The target is a bacterial SMI1/KNR4 family protein, possibly a single domain of it.

Target sequence: MGSLKNLKSRILELGDEFSYVDAAENAADLMSVNDFEQHCGFRLCDDLVEFVCALGMIAIKISPEILSNLKENDSQINEIYVYGISKGKTPEWMKLKDFNAESVCFFEQGESKAYVDIDGVVFTDEGKFDGDMYDFIISKIDELEEKYSRLIPQNTQI

Starting minibinder sequence: SEEFFEALKKIFIQFSGKEIFELLEIFNKEKRRVLRAIQKPGQSPFSQEQLEAMEAFLSRVLKTLYEALEEVPEALAQ

Co-folded model of the target and the binder:
């Protein structure tokens, strides 16, 4: 169901109240992926390889100036990080981490983490997610926008 | 030109990791706006040729920012 095309399309629909960063201009090549797989001792799933070679990583958050105007911010308005690999030296804050039993943490938002295994199965602390990693990322973007819309007072709109 | 971007990189490496990340946010936002305009022909005052040139320029600025980020010390900030 999910695909890189669907994720890219979803990102383009993000409103201006959100900031978005990716590493597409320095995305991984096959050498960078192979080096990473040698380091972690297992192959990355096809979806994750496709993602890091196209976008490298992504980060999404509410723009700082808008976030400071939301009096009722709480932990549910947390930045989305999708970790990855870049060509050459991957900065540590964006790098795939927490390897365990042929899975890798690819997603973090506040205290929430998600892992993907070599077969592309996504797990959280709530168990197996019904969908691929793109479906998961898109669902989290949808949740972030929904939470933001619930925090906008009616009197700030014309 | 390549000479322009080499000069730009030398400016960027003087910034903190946090400042570079903030610039990434700004230029990614502008690139998204251009990509949306490319997707919807006729809704922009710019021609498709102009929009594609704008996208290429923004992409090259973003690439230069990432190259500078690689040279900045590990103390990265959001």
């Amino acid at each position: 169901m999910g695909s890189l095309k669907n994720l890219k399309s979803r990102i383009l629909e993000l409103g201006d109240e959100f900031s978005y960063v990716d590493a597409a201009e320095n995305a991984a090549d096959l050498m960078s992926v192979n080096d990473f797989e040698q380091h972690c001792g297992f192959r990355l799933c096809d979806d994750l390889v496709e993602f890091v070679c196209a976008l490298g990583m992504i980060a999404i958050k509410i723009s700082p100036e808008i976030l400071s105007n939301l009096k009722e911010n709480d932990s549910q308005i947390n930045e989305i990080y999708v970790y990855g690999i870049s060509k050459g030296k991957t900065p540590e804050w964006m790098k795939l981490k927490d390897f365990n039993a042929e899975s890798v943490c690819f997603f973090e938002q506040g205290e929430s983490k998600a892992y993907v295994d070599i077969d592309g199965v996504v797990f959280t602390d709530e168990g197996k997610f019904d969908g691929d990693m793109y479906d998961f990322i898109i669902s989290k973007i949808d949740e972030l926008e929904e939470k933001y819309s619930r925090l906008i007072p009616q009197n700030t709109q014309i | 030109s390549e000479e322009f971007f080499e000069a730009l990189k030398k400016i960027f490496i003087q910034f903190s990791g946090k400042e570079i990340f903030e610039l990434l946010e700004i230029f990614n936002k502008e690139k998204r706006r251009v990509l949306r305009a490319i997707q919807k022909p006729g809704q922009s005052p710019f021609s498709q040729e102009q929009l594609e040139a704008m996208e290429a320029f923004l992409s090259r600025v973003l690439k230069t920012l990432y190259e500078a980020l690689e040279e900045v010390p590990e103390a990265l900030a959001q």

All structures and binding effects here are model predictions, and experiments might show something different.

## Candidate 1

What does F46Y/P73L, in a loop and the third helix of the binder, do to the starting design?

Prediction: The pair is favored by the calculation and carried forward. Binder P73 has no stable contact with the target, whereas L73 packs against P91 in a target loop. Position 46 makes no lasting contact as either residue, and binder E70 loses its hydrogen bond to target N26. The new hydrophobic contact is a plausible source of the gain, though neither mutation is tested alone.

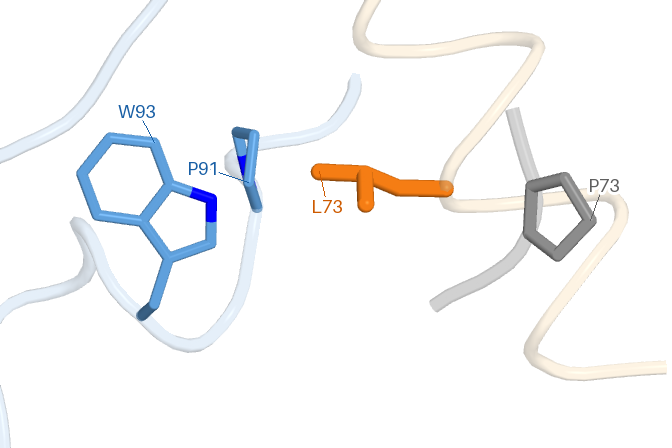
P73L is shown with target P91 and W93, with the old side chain in gray, the new one in orange and the target's residues in blue. Here and below, any dashes link polar atoms that lie close in one sampled model; only those that persist from model to model count as bonds in the text.

## Candidate 2

How does the charge reversal K63E, in the binder's third helix, compare with the best design so far?

Prediction: The calculation is indifferent, so K63 stays. The lysine lies near the like charge of target K87, while the glutamate only grazes target E25, also a like charge. The swap may simply trade one weak repulsion for another.

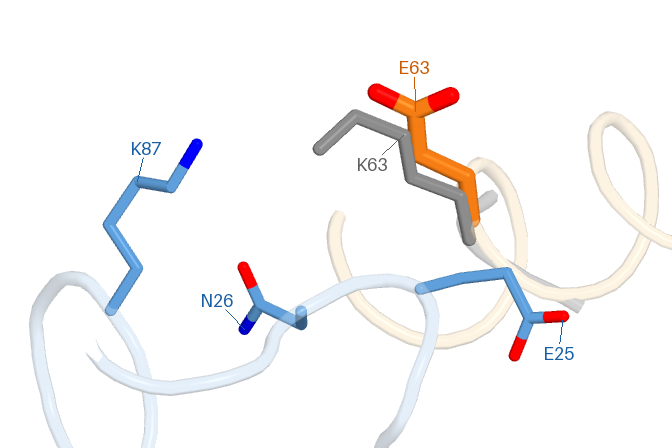
K63E is shown with target E25, N26 and K87.

## Candidate 3

What follows from N28D/R32K in the binder's second helix?

Prediction: This candidate is strongly disfavored by the calculation and is dropped. Beforehand, binder N28 rests against target Y20, while R32 packs against target I11, L12 and Y20 and hydrogen-bonds to the backbone of L14. The mutant cannot be placed on the target with confidence, so its contacts offer no explanation. An added negative charge beside an acidic stretch of the target could be responsible, as could the switch to lysine.

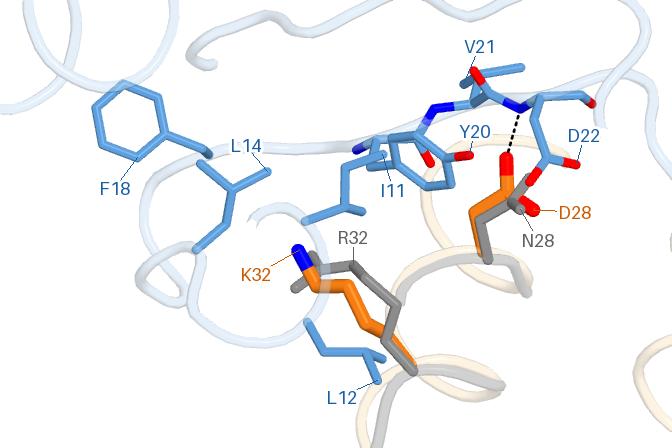
R32K and N28D are shown with target I11, L12, L14, F18, Y20, V21 and D22.

## Candidate 4

How does F21Y/Y66S/E70N, spanning the binder's second and third helices, fare?

Prediction: It is neither favored nor disfavored by the calculation, and it is not kept. Binder Y21 retains the phenylalanine's contact with target V21 but leans on K61 instead of W93, and binder E25 loses its salt bridge to K61. S66 gives up the tyrosine's contacts with target D22, A23 and N26, while position 70 moves from target K89 to P91. The contacts do not explain why these losses cost so little.

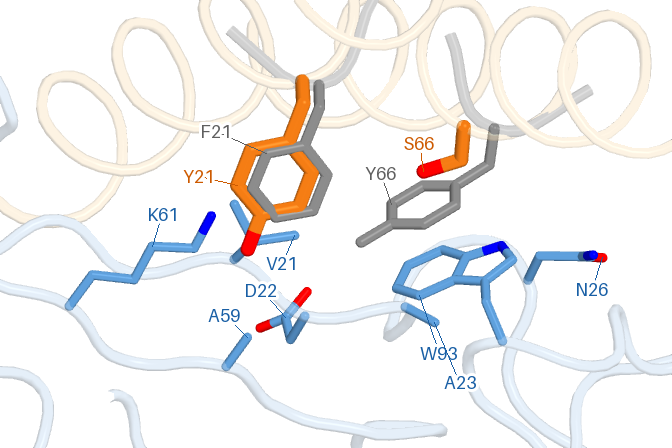
F21Y and Y66S are shown with target V21, D22, A23, N26, A59, K61 and W93.

## Candidate 5

What is the effect of L62M in the binder's third helix?

Prediction: The calculation disfavors it heavily, and L62 is retained. The leucine packs against target E25, but the methionine variant yields no reliable binding pose. Branched leucine may provide a shape that the longer, more flexible methionine cannot, although there are no new contacts to confirm this.

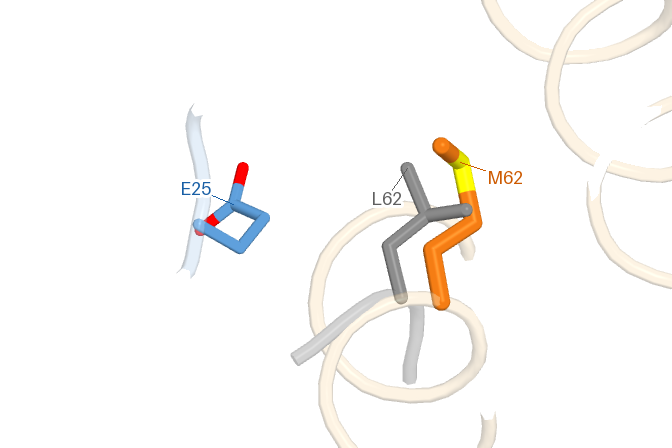
L62M is shown with target E25.

## Candidate 6

Where does E25R/Y66V/E70T leave the binder?

Prediction: Strongly disfavored by the calculation, this combination is discarded. Binder E25 forms a salt bridge with K61 on a target strand. Arginine keeps the contacts with target S19 and V21 and pairs with E79, but puts a positive charge beside K61. V66 retains only the contact with target N26, and T70 leaves K89 to pack against P91 and hydrogen-bond to W93. Repulsion from K61 and thinner packing at position 66 are both possible causes.

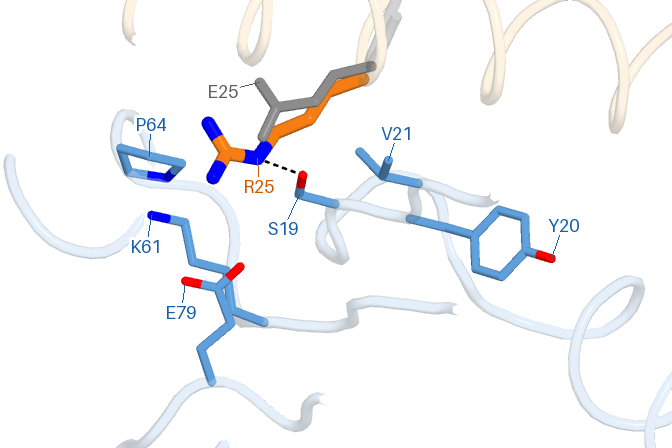
E25R is shown with target S19, Y20, V21, K61, P64 and E79.

## Candidate 7

What happens with A77E, at the end of the binder's third helix?

Prediction: The calculation favors it, making this the best design so far. Alanine has no lasting contact, whereas glutamate reaches target K89, lies against it and forms a salt bridge. Pairing with this loop lysine probably explains the gain. Elsewhere, binder N28 picks up target V21, and R32 and R36 gain contacts with target L14, while binder E25 stops packing against S19.

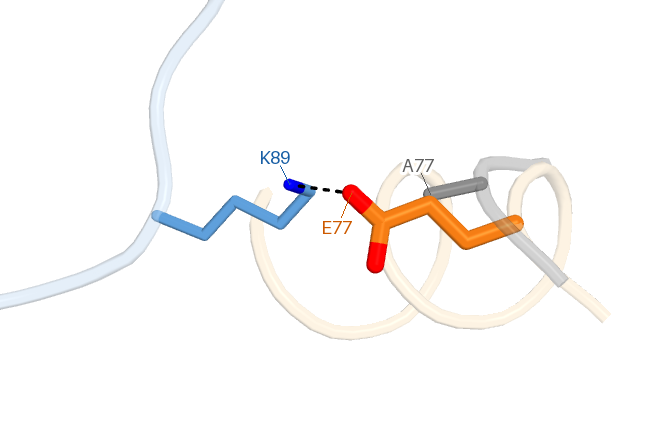
A77E is shown with target K89, with the old binder laid onto the new pose.

## Candidate 8

How is K31R, in the binder's second helix, received?

Prediction: It is disfavored by the calculation by a wide margin, so K31 remains. The lysine forms a salt bridge with target E25, and arginine pairs with both E25 and D22. However, binder S59 loses its hydrogen bond to target E25, and R32 its packing against target L14. The bulkier guanidinium group may disturb the fit, though these changes hardly account for so large a penalty.

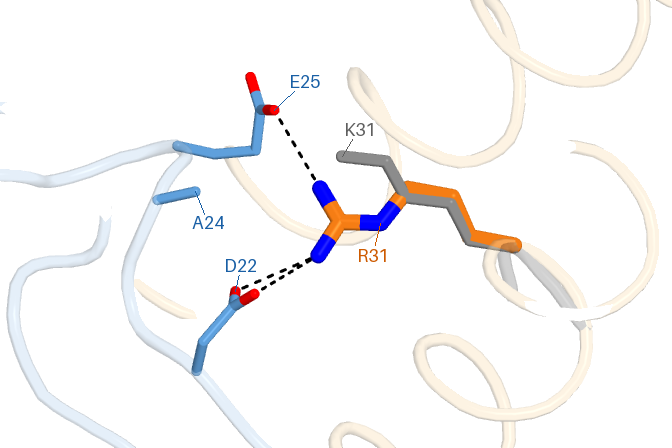
K31R is shown with target D22, A24 and E25.

## Candidate 9

What does the calculation make of Y66G in the binder's third helix?

Prediction: The mutation is disfavored and left behind. Binder Y66 hydrogen-bonds to the backbone of target D22 and packs against A23 and N26, whereas glycine just brushes N26. The binder's recently gained contacts with target V21 and L14 also disappear. Lost packing may contribute, but serine was tolerated here alongside other mutations, so glycine's tendency to weaken helices may matter too.

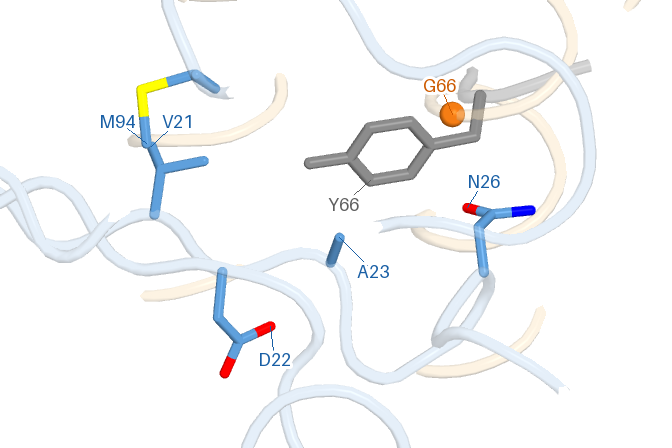
Y66G is shown with target V21, D22, A23, N26 and M94.

## Candidate 10

What comes of R32L in the binder's second helix?

Prediction: The calculation shows no real preference, and R32 stays. Leucine preserves packing against target I11 and Y20, but gives up packing against L12 and L14 and the hydrogen bonds to the L14 and F18 backbone. Binder N28 gains a hydrogen bond to the backbone of target D22. Nonpolar contact with I11 and Y20 may be much of what this position supplies, so losing arginine need not by itself explain the result for N28D/R32K.

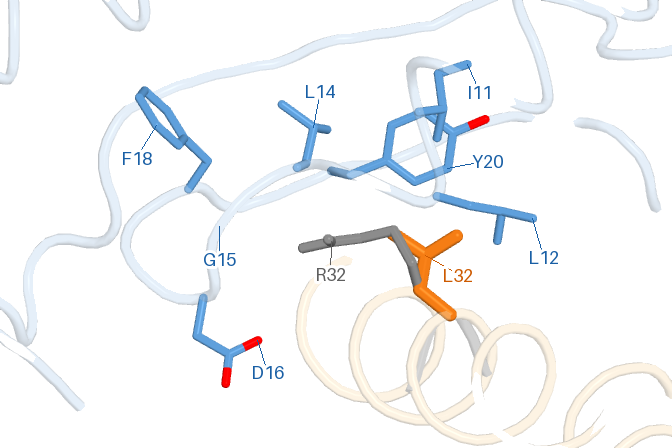
R32L is shown with target I11, L12, L14, G15, D16, F18 and Y20.

## Candidate 11

How does L73M, in the binder's third helix, compare?

Prediction: Methionine is disfavored by the calculation, so leucine is kept. Binder L73 now lies against target K89, T90 and P91, while M73 touches only P91. Binder K63 also loses contact with target E25. Leucine's branched shape seems to cover this loop more fully.

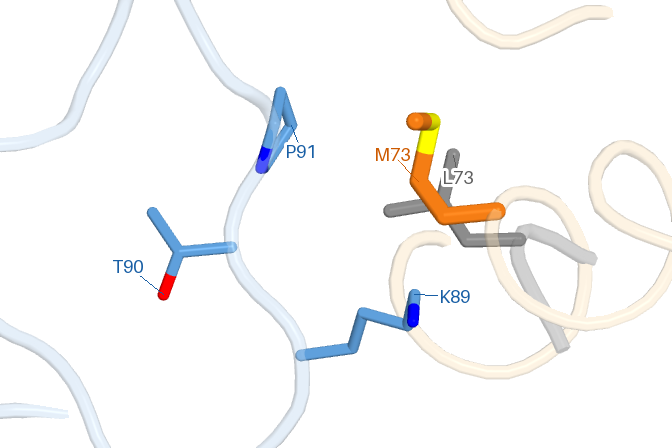
L73M is shown with target K89, T90 and P91.

## Candidate 12

What is the result of F21L/E25Y in the binder's second helix?

Prediction: The calculation strongly disfavors the pair, and neither mutation is kept. Binder F21 packs against target V21, W93 and M94, but leucine reaches only W93. Y25 spreads over target S19, Y20, V21 and K61, without the glutamate's hydrogen bond to S19 or salt bridge to K61. Binder E22 pairs with K61 instead, while contacts with target L14 and K89 are lost elsewhere. Either the smaller side chain at 21 or the bulky, neutral one at 25 could be responsible.

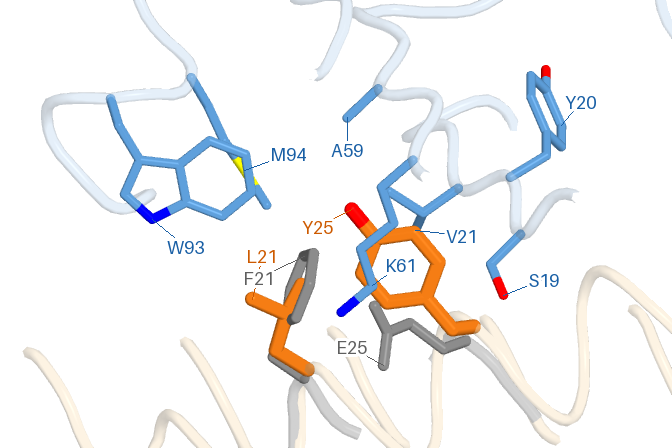
E25Y and F21L are shown with target S19, Y20, V21, A59, K61, W93 and M94.

## Candidate 13

What does R36L do in the binder's second helix?

Prediction: This mutation is disfavored by the calculation and is not adopted. Binder R36 packs against target L12, hydrogen-bonds to the L14 backbone and forms a salt bridge with D16. Leucine scarcely reaches L12, and a new contact between binder F21 and target K61 does not make up the difference. Unlike position 32, this site appears to need arginine's reach or polar tip.

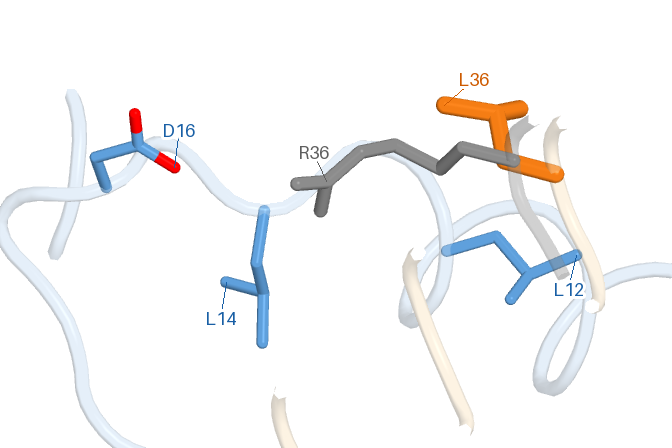
R36L is shown with target L12, L14 and D16.

## Candidate 14

How does the design respond to E70A in the binder's third helix?

Prediction: The calculation finds little difference, and E70 stays for now. Glutamate packs against target G88 and K89 and hydrogen-bonds to the K89 backbone, while alanine keeps only the packing against K89. Neither the length nor the charge of this side chain seems essential.

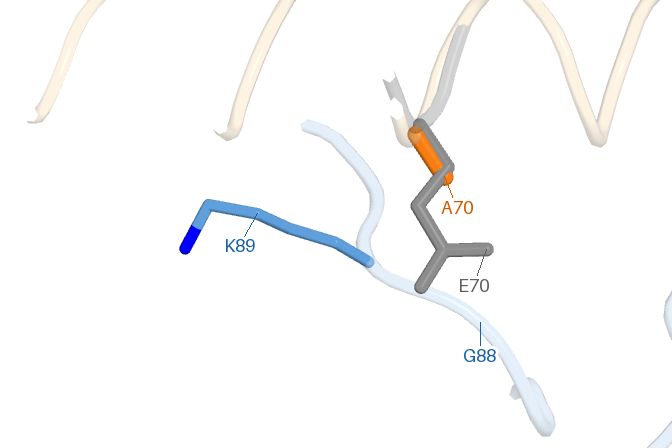
E70A is shown with target G88 and K89.

## Candidate 15

What is the outcome of Y66W in the binder's third helix?

Prediction: Tryptophan is favored by the calculation and joins the best design so far. It keeps the tyrosine's hydrogen bond to the target D22 backbone and its contacts with A23 and N26, and adds packing against D22 and P91. The larger ring spans two separate target segments, which probably outweighs the contacts that binder N28 and R32 lose with target V21 and L14. Binder E25 also exchanges its hydrogen bond to target S19 for packing.

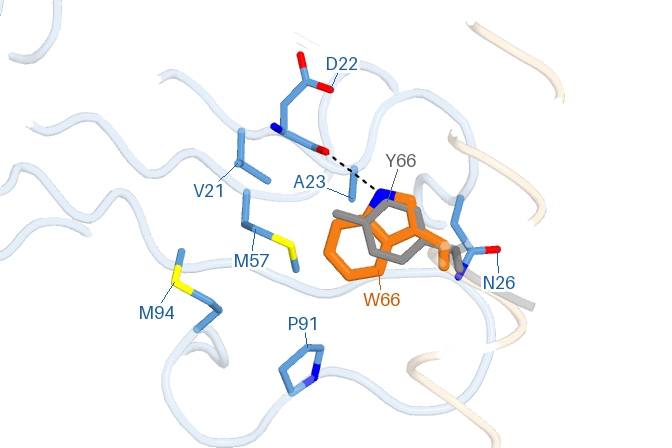
Y66W is shown with target V21, D22, A23, N26, M57, P91 and M94.

## Candidate 16

How does G17P/K18E/E70S, in the binder's second and third helices, fare?

Prediction: The calculation favors the combination, and all three mutations are kept. Binder positions 17 and 18 have no stable target contact before or after. S70 keeps the glutamate's hydrogen bond to the target K89 backbone but drops the one to N26. Binder S59 gains packing and a hydrogen bond with target E25, and W66 reaches target M94 while losing its hydrogen bond to D22. The gain may reflect a subtle repositioning, and no single mutation can be credited.

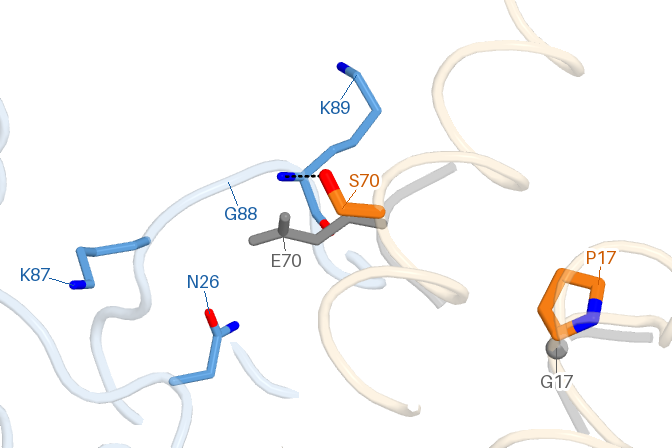
E70S and G17P are shown with target N26, K87, G88 and K89.

## What this target wants

The best design overall carries G17P/K18E/F46Y/Y66W/E70S/P73L/A77E. The calculation favors it strongly over the start and models its interface with confidence.

Final sequence: SEEFFEALKKIFIQFSPEEIFELLEIFNKEKRRVLRAIQKPGQSPYSQEQLEAMEAFLSRVLKTLWEALSEVLEALEQ

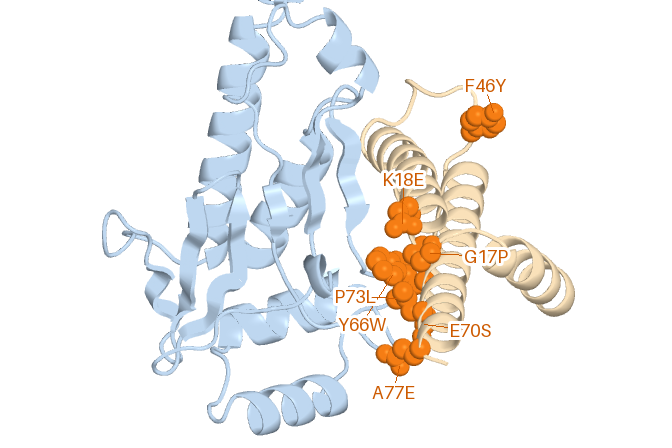
The whole final complex is shown with the target in pale blue, the binder in pale orange and the side chains that differ from the start as orange spheres.

On the binder's second helix, the predictions favor keeping lysine at 31 to pair with target E25 and arginine at 36 to reach target L12 and D16. Position 32 accepts arginine or leucine against target I11 and Y20. An aromatic residue at 21 near target V21 and W93, and glutamate at 25 opposite target K61, also look worth keeping, though they were changed only in combinations.

On the third helix, the predictions favor leucine at 62 against target E25, tryptophan at 66 between target A23, N26 and M94, leucine at 73 along the target's K89 to P91 loop, and glutamate at 77 to pair with K89. Position 63 tolerates either charge, and a small side chain suffices at 70.

The predictions argue against glycine at 66, leucine at 36, the pair N28D/R32K, and the combinations that put arginine or tyrosine at 25. They also disfavor the seemingly conservative K31R, L62M and L73M, which suggests that side-chain shape matters at these sites even when charge or hydrophobicity is preserved.